# Fitting a minibinder to the RUN domain of RUFY3

The surface our binder covered, on the RUN domain of human RUFY3, was a largely helical, hydrophobic patch with a cluster of glutamates at one edge. All structures and outcomes here came from computer prediction, without any experimental check.

The target sequence: DSDYAPLQQFFVVMEHCLKHGLKAKKTFLGQNKSFWGPLELVEKLVPEAAEITASVKDLPGLKTPVGRGRAWLRLALMQKKLSEYMKALINKKELLSEFYEPNALMMEEEGAIIAGLLVGLNVIDANFCMKGE

The starting binder, 88 residues with three helices: SEERRRAREELRRLIKERAAEVMRELARLLERVRRGERVSDRELMDAIRAIVNTLILIYYLYIVLMEGPSDIAEFISFLREDEEEANQ

Modelled complex:
Amino acid sequence: DSDYAPLQQFFVVMEHCLKHGLKAKKTFLGQNKSFWGPLELVEKLVPEAAEITASVKDLPGLKTPVGRGRAWLRLALMQKKLSEYMKALINKKELLSEFYEPNALMMEEEGAIIAGLLVGLNVIDANFCMKGE
Amino acid sequence: SEERRRAREELRRLIKERAAEVMRELARLLERVRRGERVSDRELMDAIRAIVNTLILIYYLYIVLMEGPSDIAEFISFLREDEEEANQ
Repeated sequence: DSDYAPLQQFFVVMEHCLKHGLKAKKTFLGQNKSFWGPLELVEKLVPEAAEITASVKDLPGLKTPVGRGRAWLRLALMQKKLSEYMKALINKKELLSEFYEPNALMMEEEGAIIAGLLVGLNVIDANFCMKGE
Repeated sequence: SEERRRAREELRRLIKERAAEVMRELARLLERVRRGERVSDRELMDAIRAIVNTLILIYYLYIVLMEGPSDIAEFISFLREDEEEANQ
């Protein structure tokens, strides 16, 4: 629906920003890049995030890292915490360097700019987020 | 090269200026919400669109300057993903 297009585009663009520069990971199924990894660890920086992370892990239909990352972003947005969580993550470069190459967008000044812009999403209420799903 | 580095620094300044302008607009909207004022669906959509356009600008310019054209093509293709396949 055209009414939901900007919110859907937000999640798409945000996913690309988070995927940029992720280190390759080797699995039994081959190399796979996943932005879920950094998001899963936000709870170590902001304990309140543990509830979102636990909820995402407990969803029976979300077994892939990408699916979990997408759900995590949506739940954080609905709680008006996405900017806070991204700022916490961006400010912990030691943690980020475990997942990202040095030239990744999220490792650079632009990552902090992105995190700051996300505060504007706090104007969105839960009903609007449900329309975007 | 030094020329590429200077271009990157200039674009970073422009991105910061654009982001700051957008953040000021968003801060005004956020303050209205904190006061309990209504925010129309159009104002919400415009705010989200402003954020999205700024993210696209950041990502596009960063990829162009840092990575090269292959990632640009993928990104541009993704942005046009919703482009009218309904015209089949």

Each round mutated the running best. Mutated residues always belonged to the binder, and the residues they touched to the target.

## 1. Valine 33 to tryptophan

Val33, in the binder's first helix, rested on the target's Val123. With tryptophan there, the model judged binding less likely. Trp33 kept that contact and hydrogen-bonded to Asn127, but other first-helix contacts disappeared, perhaps because the bulky ring shifted the helix.

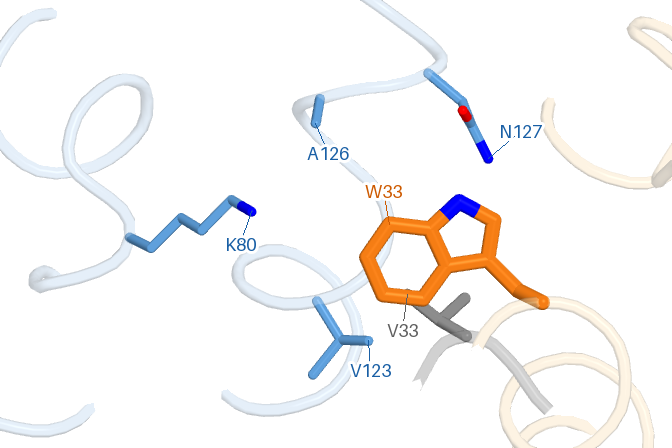
Valine 33 (old side chain, gray) to tryptophan (new, orange), beside target Val123 and Asn127 (blue). In every panel, a dashed line is a polar contact in that particular model; the discussion ignores those that don't recur across predictions.

## 2. Methionine 45 to lysine, isoleucine 58 to serine, phenylalanine 75 to serine

In the second helix, Met45 touched Pro6 and Phe128, and Ile58 touched Glu110 and Ile114; Phe75, in the third, grazed His16. Predicted binding became far less likely. No reliable bound arrangement emerged. Losing three hydrophobic side chains may have harmed the interface, the fold or both.

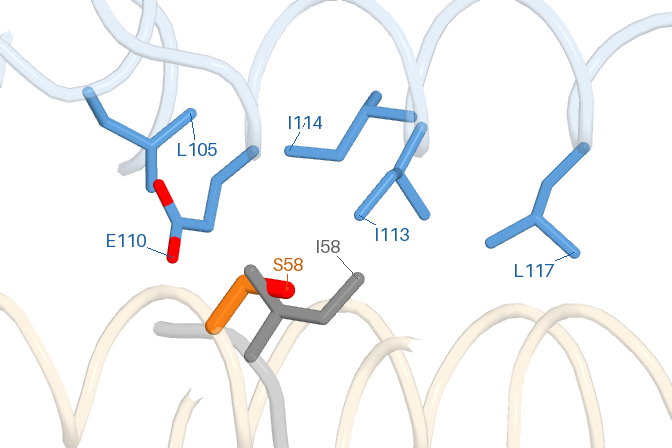
Isoleucine 58 to serine, near target Glu110 and Ile114.

## 3. Aspartate 82 to valine

Asp82, in the third helix, had no lasting contact with the target. The valine variant was far more likely to bind, by the model, and became the running best. Val82 nestled against Gln9 and Val13, its backbone hydrogen-bonding to Gln9, while the binder's Phe78 and Glu81 gained contacts. Replacing a charge with a small hydrophobic group probably let this helix settle onto the target.

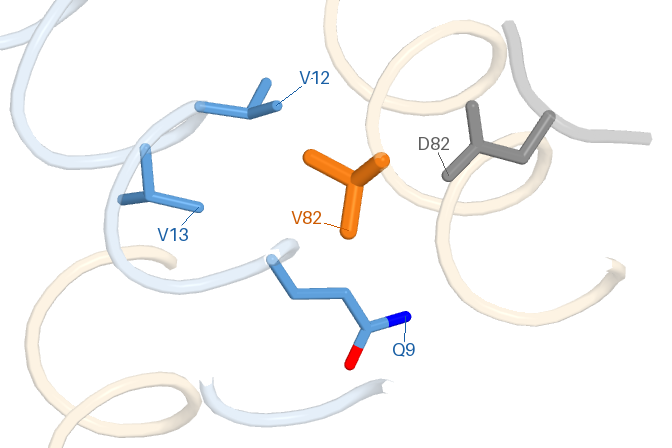
Aspartate 82 to valine, with the old binder overlaid on the new pose, near target Gln9, Val12 and Val13.

## 4. Leucine 44 to glutamate, tyrosine 59 to asparagine, tyrosine 62 to lysine

Along the second helix, Leu44 met Val123 and Ile124, Tyr59 met His16, and Tyr62 lay among His20, Leu105, Glu108 and Glu110. The model rated this variant far less likely to bind. Glu44 traded its packing for a hydrogen bond to Asp125's backbone, Asn59 scarcely reached the target, and Lys62 kept only His20 and Leu105. Lost packing was the likely cause, though no mutation could be singled out.

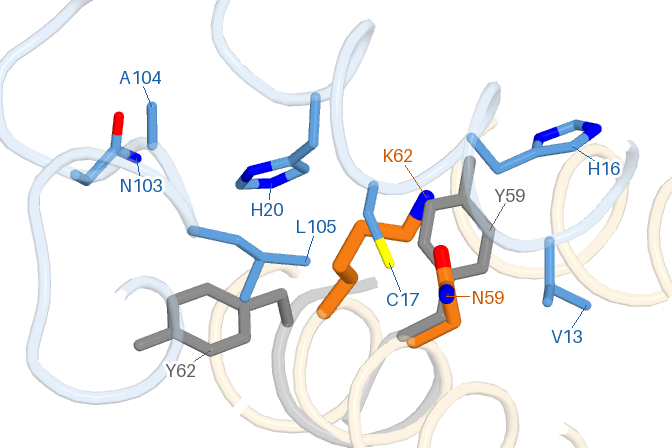
Tyrosine 62 to lysine and tyrosine 59 to asparagine, near target His16, His20 and Leu105.

## 5. Lysine 16 to arginine, leucine 26 to asparagine, leucine 44 to isoleucine

In the first helix, Lys16 formed a salt bridge with Glu109 and Leu26 covered Gly120; Leu44 touched Val123 and Ile124. Binding became slightly more likely in the model, and all three mutations were carried forward. Arg16 kept the bridge, Asn26 only brushed Gly120, and Ile44 met Val123 and Phe128. Isoleucine may have fitted better, but its effect was not isolated.

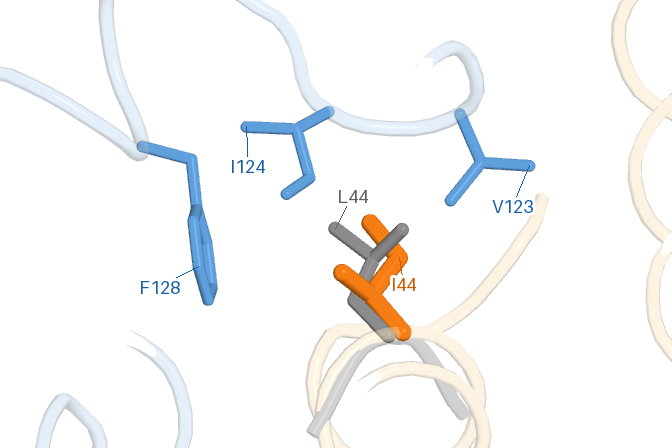
Leucine 44 to isoleucine, near target Val123, Ile124 and Phe128.

## 6. Aspartate 71 to asparagine

Asp71 sat in a loop, without a regular target partner. The predicted chance of binding hardly moved, so the running best stood. Asn71 found no partner either, suggesting that this charge mattered little.

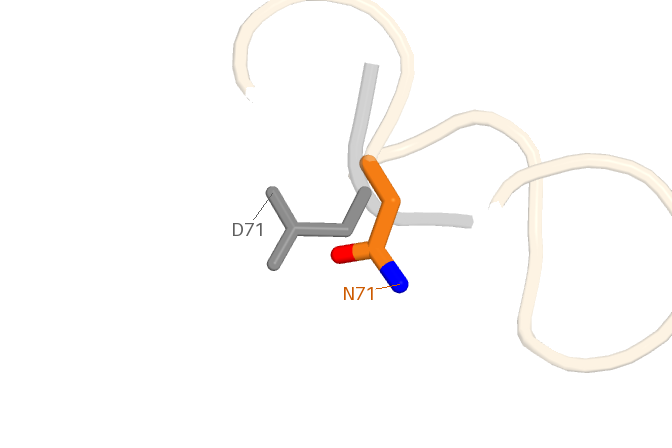
Aspartate 71 to asparagine, with no target residue close enough to draw.

## 7. Tyrosine 62 to leucine

Tyr62 touched His20, Leu105, Glu108 and Glu110, hydrogen-bonding to the last. Leucine made the design less likely to bind, by the model. Leu62 reached only Glu110, presumably because it could not span the site as the ring had.

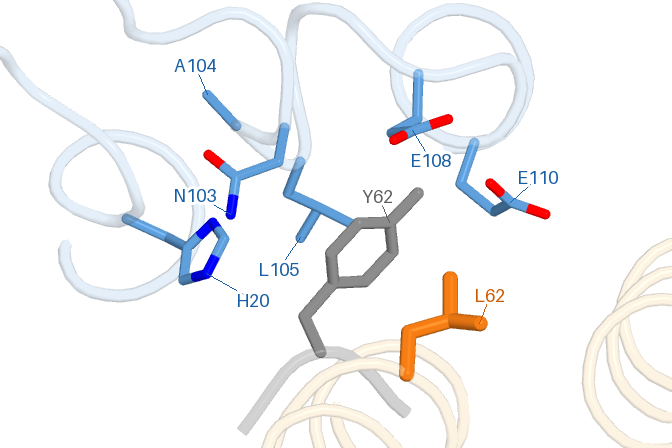
Tyrosine 62 to leucine, near target His20, Leu105, Glu108 and Glu110.

## 8. Methionine 45 to alanine, tyrosine 62 to phenylalanine, glutamate 85 to alanine

Met45 now lay against Asp3, Tyr4, Pro6 and Phe128, Tyr62 had its four partners, and third-helix Glu85 touched Gln8, Gln9 and Val12. Modelled as slightly more likely to bind, this variant became the running best. Phe62 kept all four partners without the hydrogen bond, so the hydroxyl seemed dispensable. Ala45 retained Asp3, and Ala85 both glutamines. The contacts did not explain the gain.

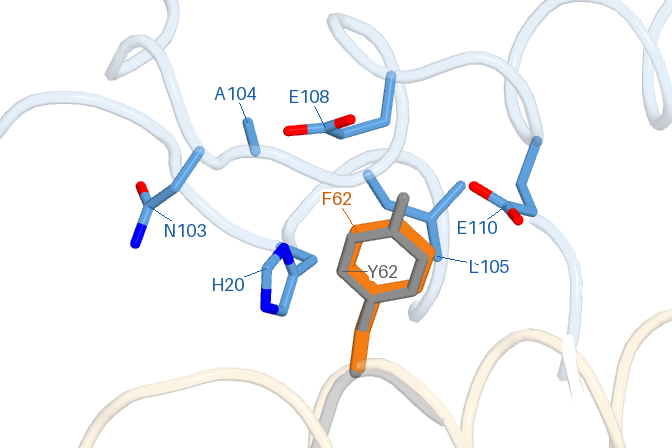
Tyrosine 62 to phenylalanine, near target His20, Leu105, Glu108 and Glu110.

## 9. Aspartate 41 to asparagine, arginine 49 to serine, phenylalanine 62 to histidine

Asp41, early in the second helix, touched Asp3 and Phe128, hydrogen-bonded to Tyr4 and formed a salt bridge with Lys131. Arg49 leaned on Pro6, and Phe62 filled the site by His20. The model found binding about as likely as before. Asn41 kept only Phe128, Ser49 still reached Pro6, and His62 preserved the ring's contacts while hydrogen-bonding to Glu110. Gains and losses may have cancelled.

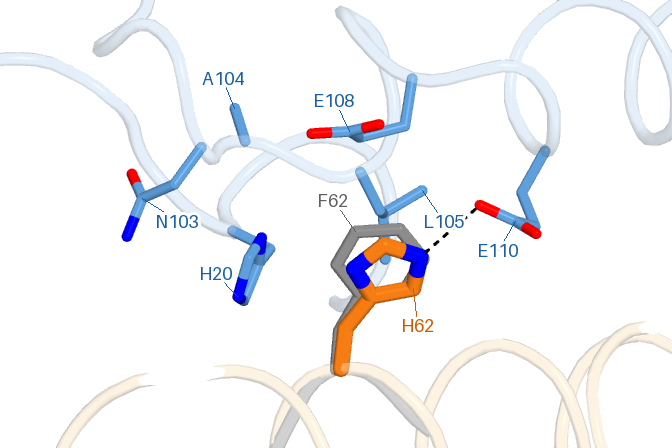
Phenylalanine 62 to histidine, near target His20, Leu105 and Glu110.

## 10. Asparagine 26 to glutamine, leucine 29 to phenylalanine, methionine 66 to asparagine

In the first helix, Asn26 skimmed Gly120 and Leu29 touched Val123; Met66, in a loop, brushed Glu108. Predicted binding was essentially unchanged. Gln26 covered Gly120 and hydrogen-bonded to Leu117's backbone, Phe29 stayed on Val123, and Asn66 had no lasting partner. These positions appeared tolerant.

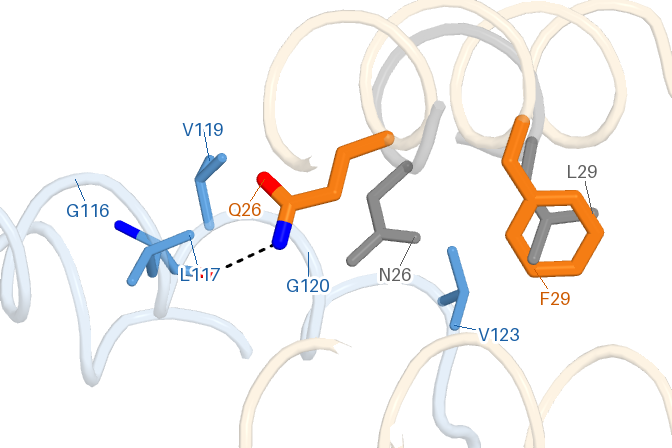
Asparagine 26 to glutamine and leucine 29 to phenylalanine, near target Leu117, Gly120 and Val123.

## 11. Leucine 30 to arginine, valine 33 to isoleucine, alanine 45 to histidine

First-helix Leu30 met Asn122 and Val123, Val33 met Val123, and Ala45 met Asp3. By the model, the variant was about equally likely to bind. Arg30 touched Val119 and Val123, Ile33 kept Val123, and His45 reached Asp3 and Pro6 and hydrogen-bonded to Asp1. The binder's Asp41 lost its bond to Tyr4, possibly offsetting those additions.

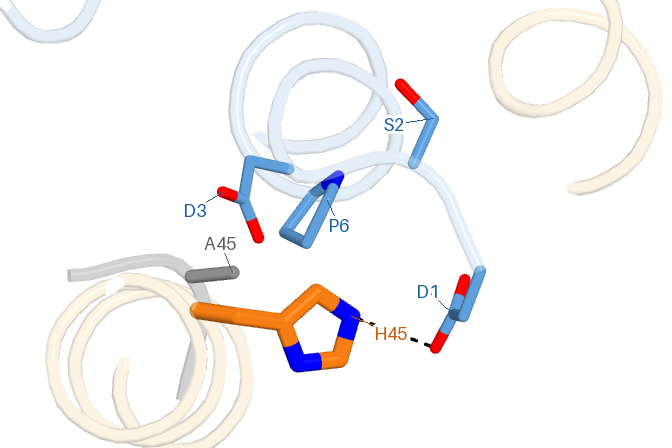
Alanine 45 to histidine, near target Asp1, Asp3 and Pro6.

## 12. Aspartate 41 to asparagine, leucine 55 to methionine, phenylalanine 62 to histidine

Leu55, midway along the second helix, sat on Phe10, Val13 and Ile114. Asp41 held Tyr4 and Lys131, and Phe62 its four partners. The modelled likelihood of binding stayed level. Met55 added Met14, His62 bonded to Glu110, and Asn41 lost Tyr4 and Lys131. Methionine apparently served as a comparable hydrophobic filler.

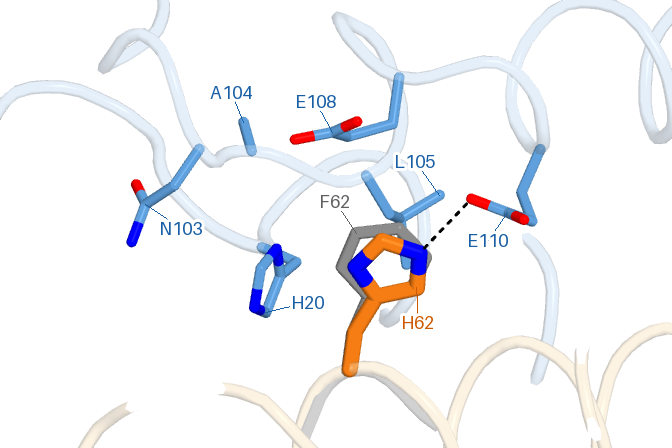
Phenylalanine 62 to histidine, beside target His20, Glu108 and Glu110.

## 13. Aspartate 41 to serine, isoleucine 44 to glycine, phenylalanine 62 to asparagine

Ile44 covered Val123, Ile124 and Phe128, while Asp41 and Phe62 had the partners just described. Binding came out less likely in the model. Ser41 hydrogen-bonded with Tyr4 and Phe128 but lacked the salt bridge, Gly44 made only glancing contact, and Asn62 kept just Leu105. The new polar bonds probably could not replace the lost packing.

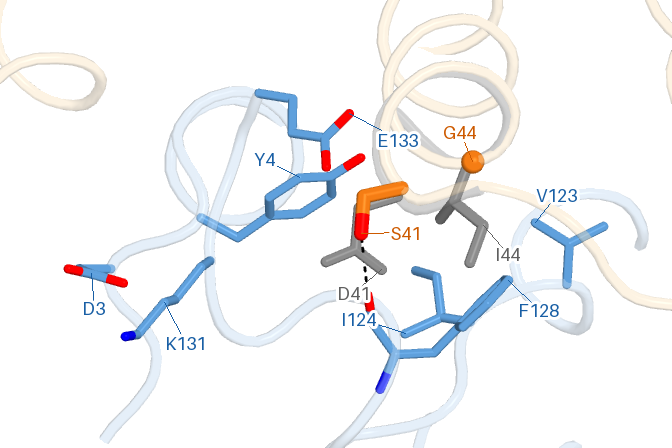
Aspartate 41 to serine and isoleucine 44 to glycine, near target Tyr4, Val123, Phe128 and Lys131.

## 14. Arginine 49 to glutamine, phenylalanine 62 to tyrosine, isoleucine 72 to glutamate

Arg49 touched Pro6, Phe62 occupied its usual site, and third-helix Ile72 had no regular partner. The model saw no appreciable change in the chance of binding. Gln49 kept Pro6, Glu72 stayed unengaged, and Tyr62 restored the bond to Glu110, again suggesting that the hydroxyl added little.

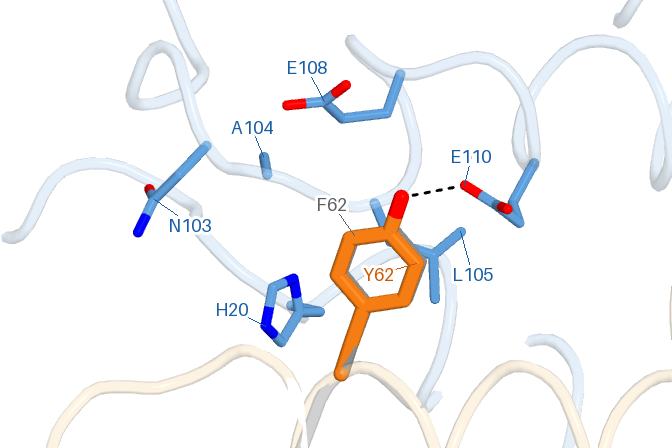
Phenylalanine 62 to tyrosine, near target His20, Leu105 and Glu110.

## 15. Aspartate 41 to asparagine, leucine 55 to methionine, glutamate 74 to lysine

Asp41 held Tyr4 and Lys131, Leu55 lay on Phe10, Val13 and Ile114, and third-helix Glu74 grazed His16. This design was predicted to be about as likely to bind as the running best. Asn41 retained Asp3 and Phe128, Met55 added Met14, and Lys74 had no lasting contact. The salt bridge to Lys131 seemed inessential.

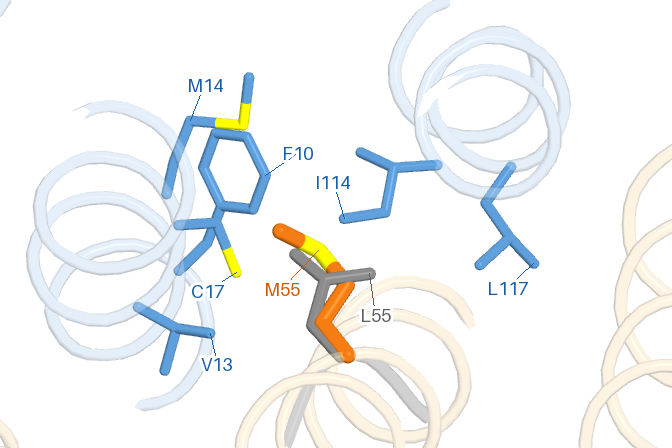
Leucine 55 to methionine, near target Phe10, Val13, Met14 and Ile114.

## 16. Phenylalanine 62 to leucine

Phe62 spanned His20, Leu105, Glu108 and Glu110. With leucine, the model made binding less likely. Leu62 touched only Leu105. Since both side chains were hydrophobic, the ring's size and flat shape probably made the difference.

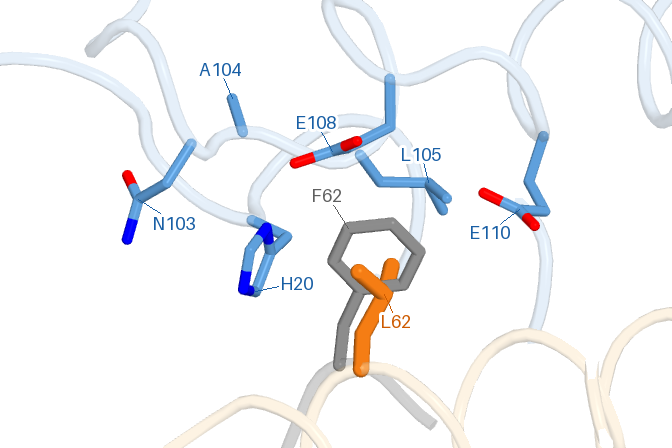
Phenylalanine 62 to leucine, near target His20, Leu105, Glu108 and Glu110.

## What the target wanted

The overall best came from round 8 and, by the model, was far more likely to bind than the start. Its new residues were Arg16, Asn26, Ile44, Ala45, Phe62, Val82 and Ala85.

Its sequence: SEERRRAREELRRLIRERAAEVMRENARLLERVRRGERVSDREIADAIRAIVNTLILIYYLFIVLMEGPSDIAEFISFLREVEEAANQ

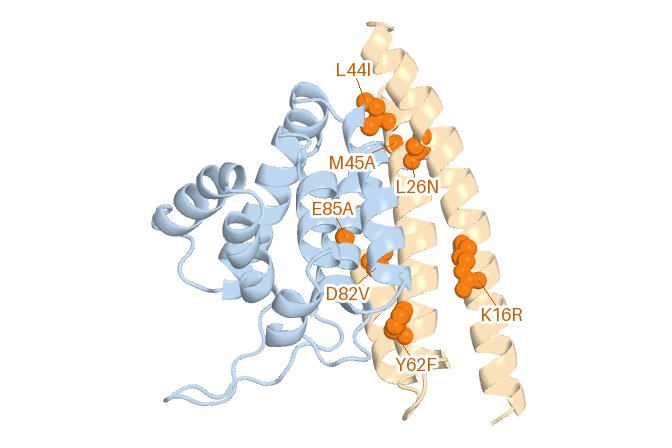
The final complex, with the target pale blue, the binder pale orange and side chains differing from the start as orange spheres.

The predictions favored a hydrophobic second helix, with binder Ile44, Ile48, Ile51, Val52, Leu55 and Ile58 covering the target's nonpolar patch, although several were never varied. Alongside it, binder Arg12 and Arg16 paired with the target's glutamates.

Single mutations gave the clearest lessons. At binder position 82, facing the target's Gln9 and Val13, the model strongly preferred valine to aspartate. At 62 it favored an aromatic ring: phenylalanine and tyrosine each beat leucine, and histidine was tolerated in combinations. Extra hydrogen bonds brought no evident benefit. The predictions argued against tryptophan at 33, losing the ring at 62, and replacing several packing residues at once with charged, polar or tiny ones.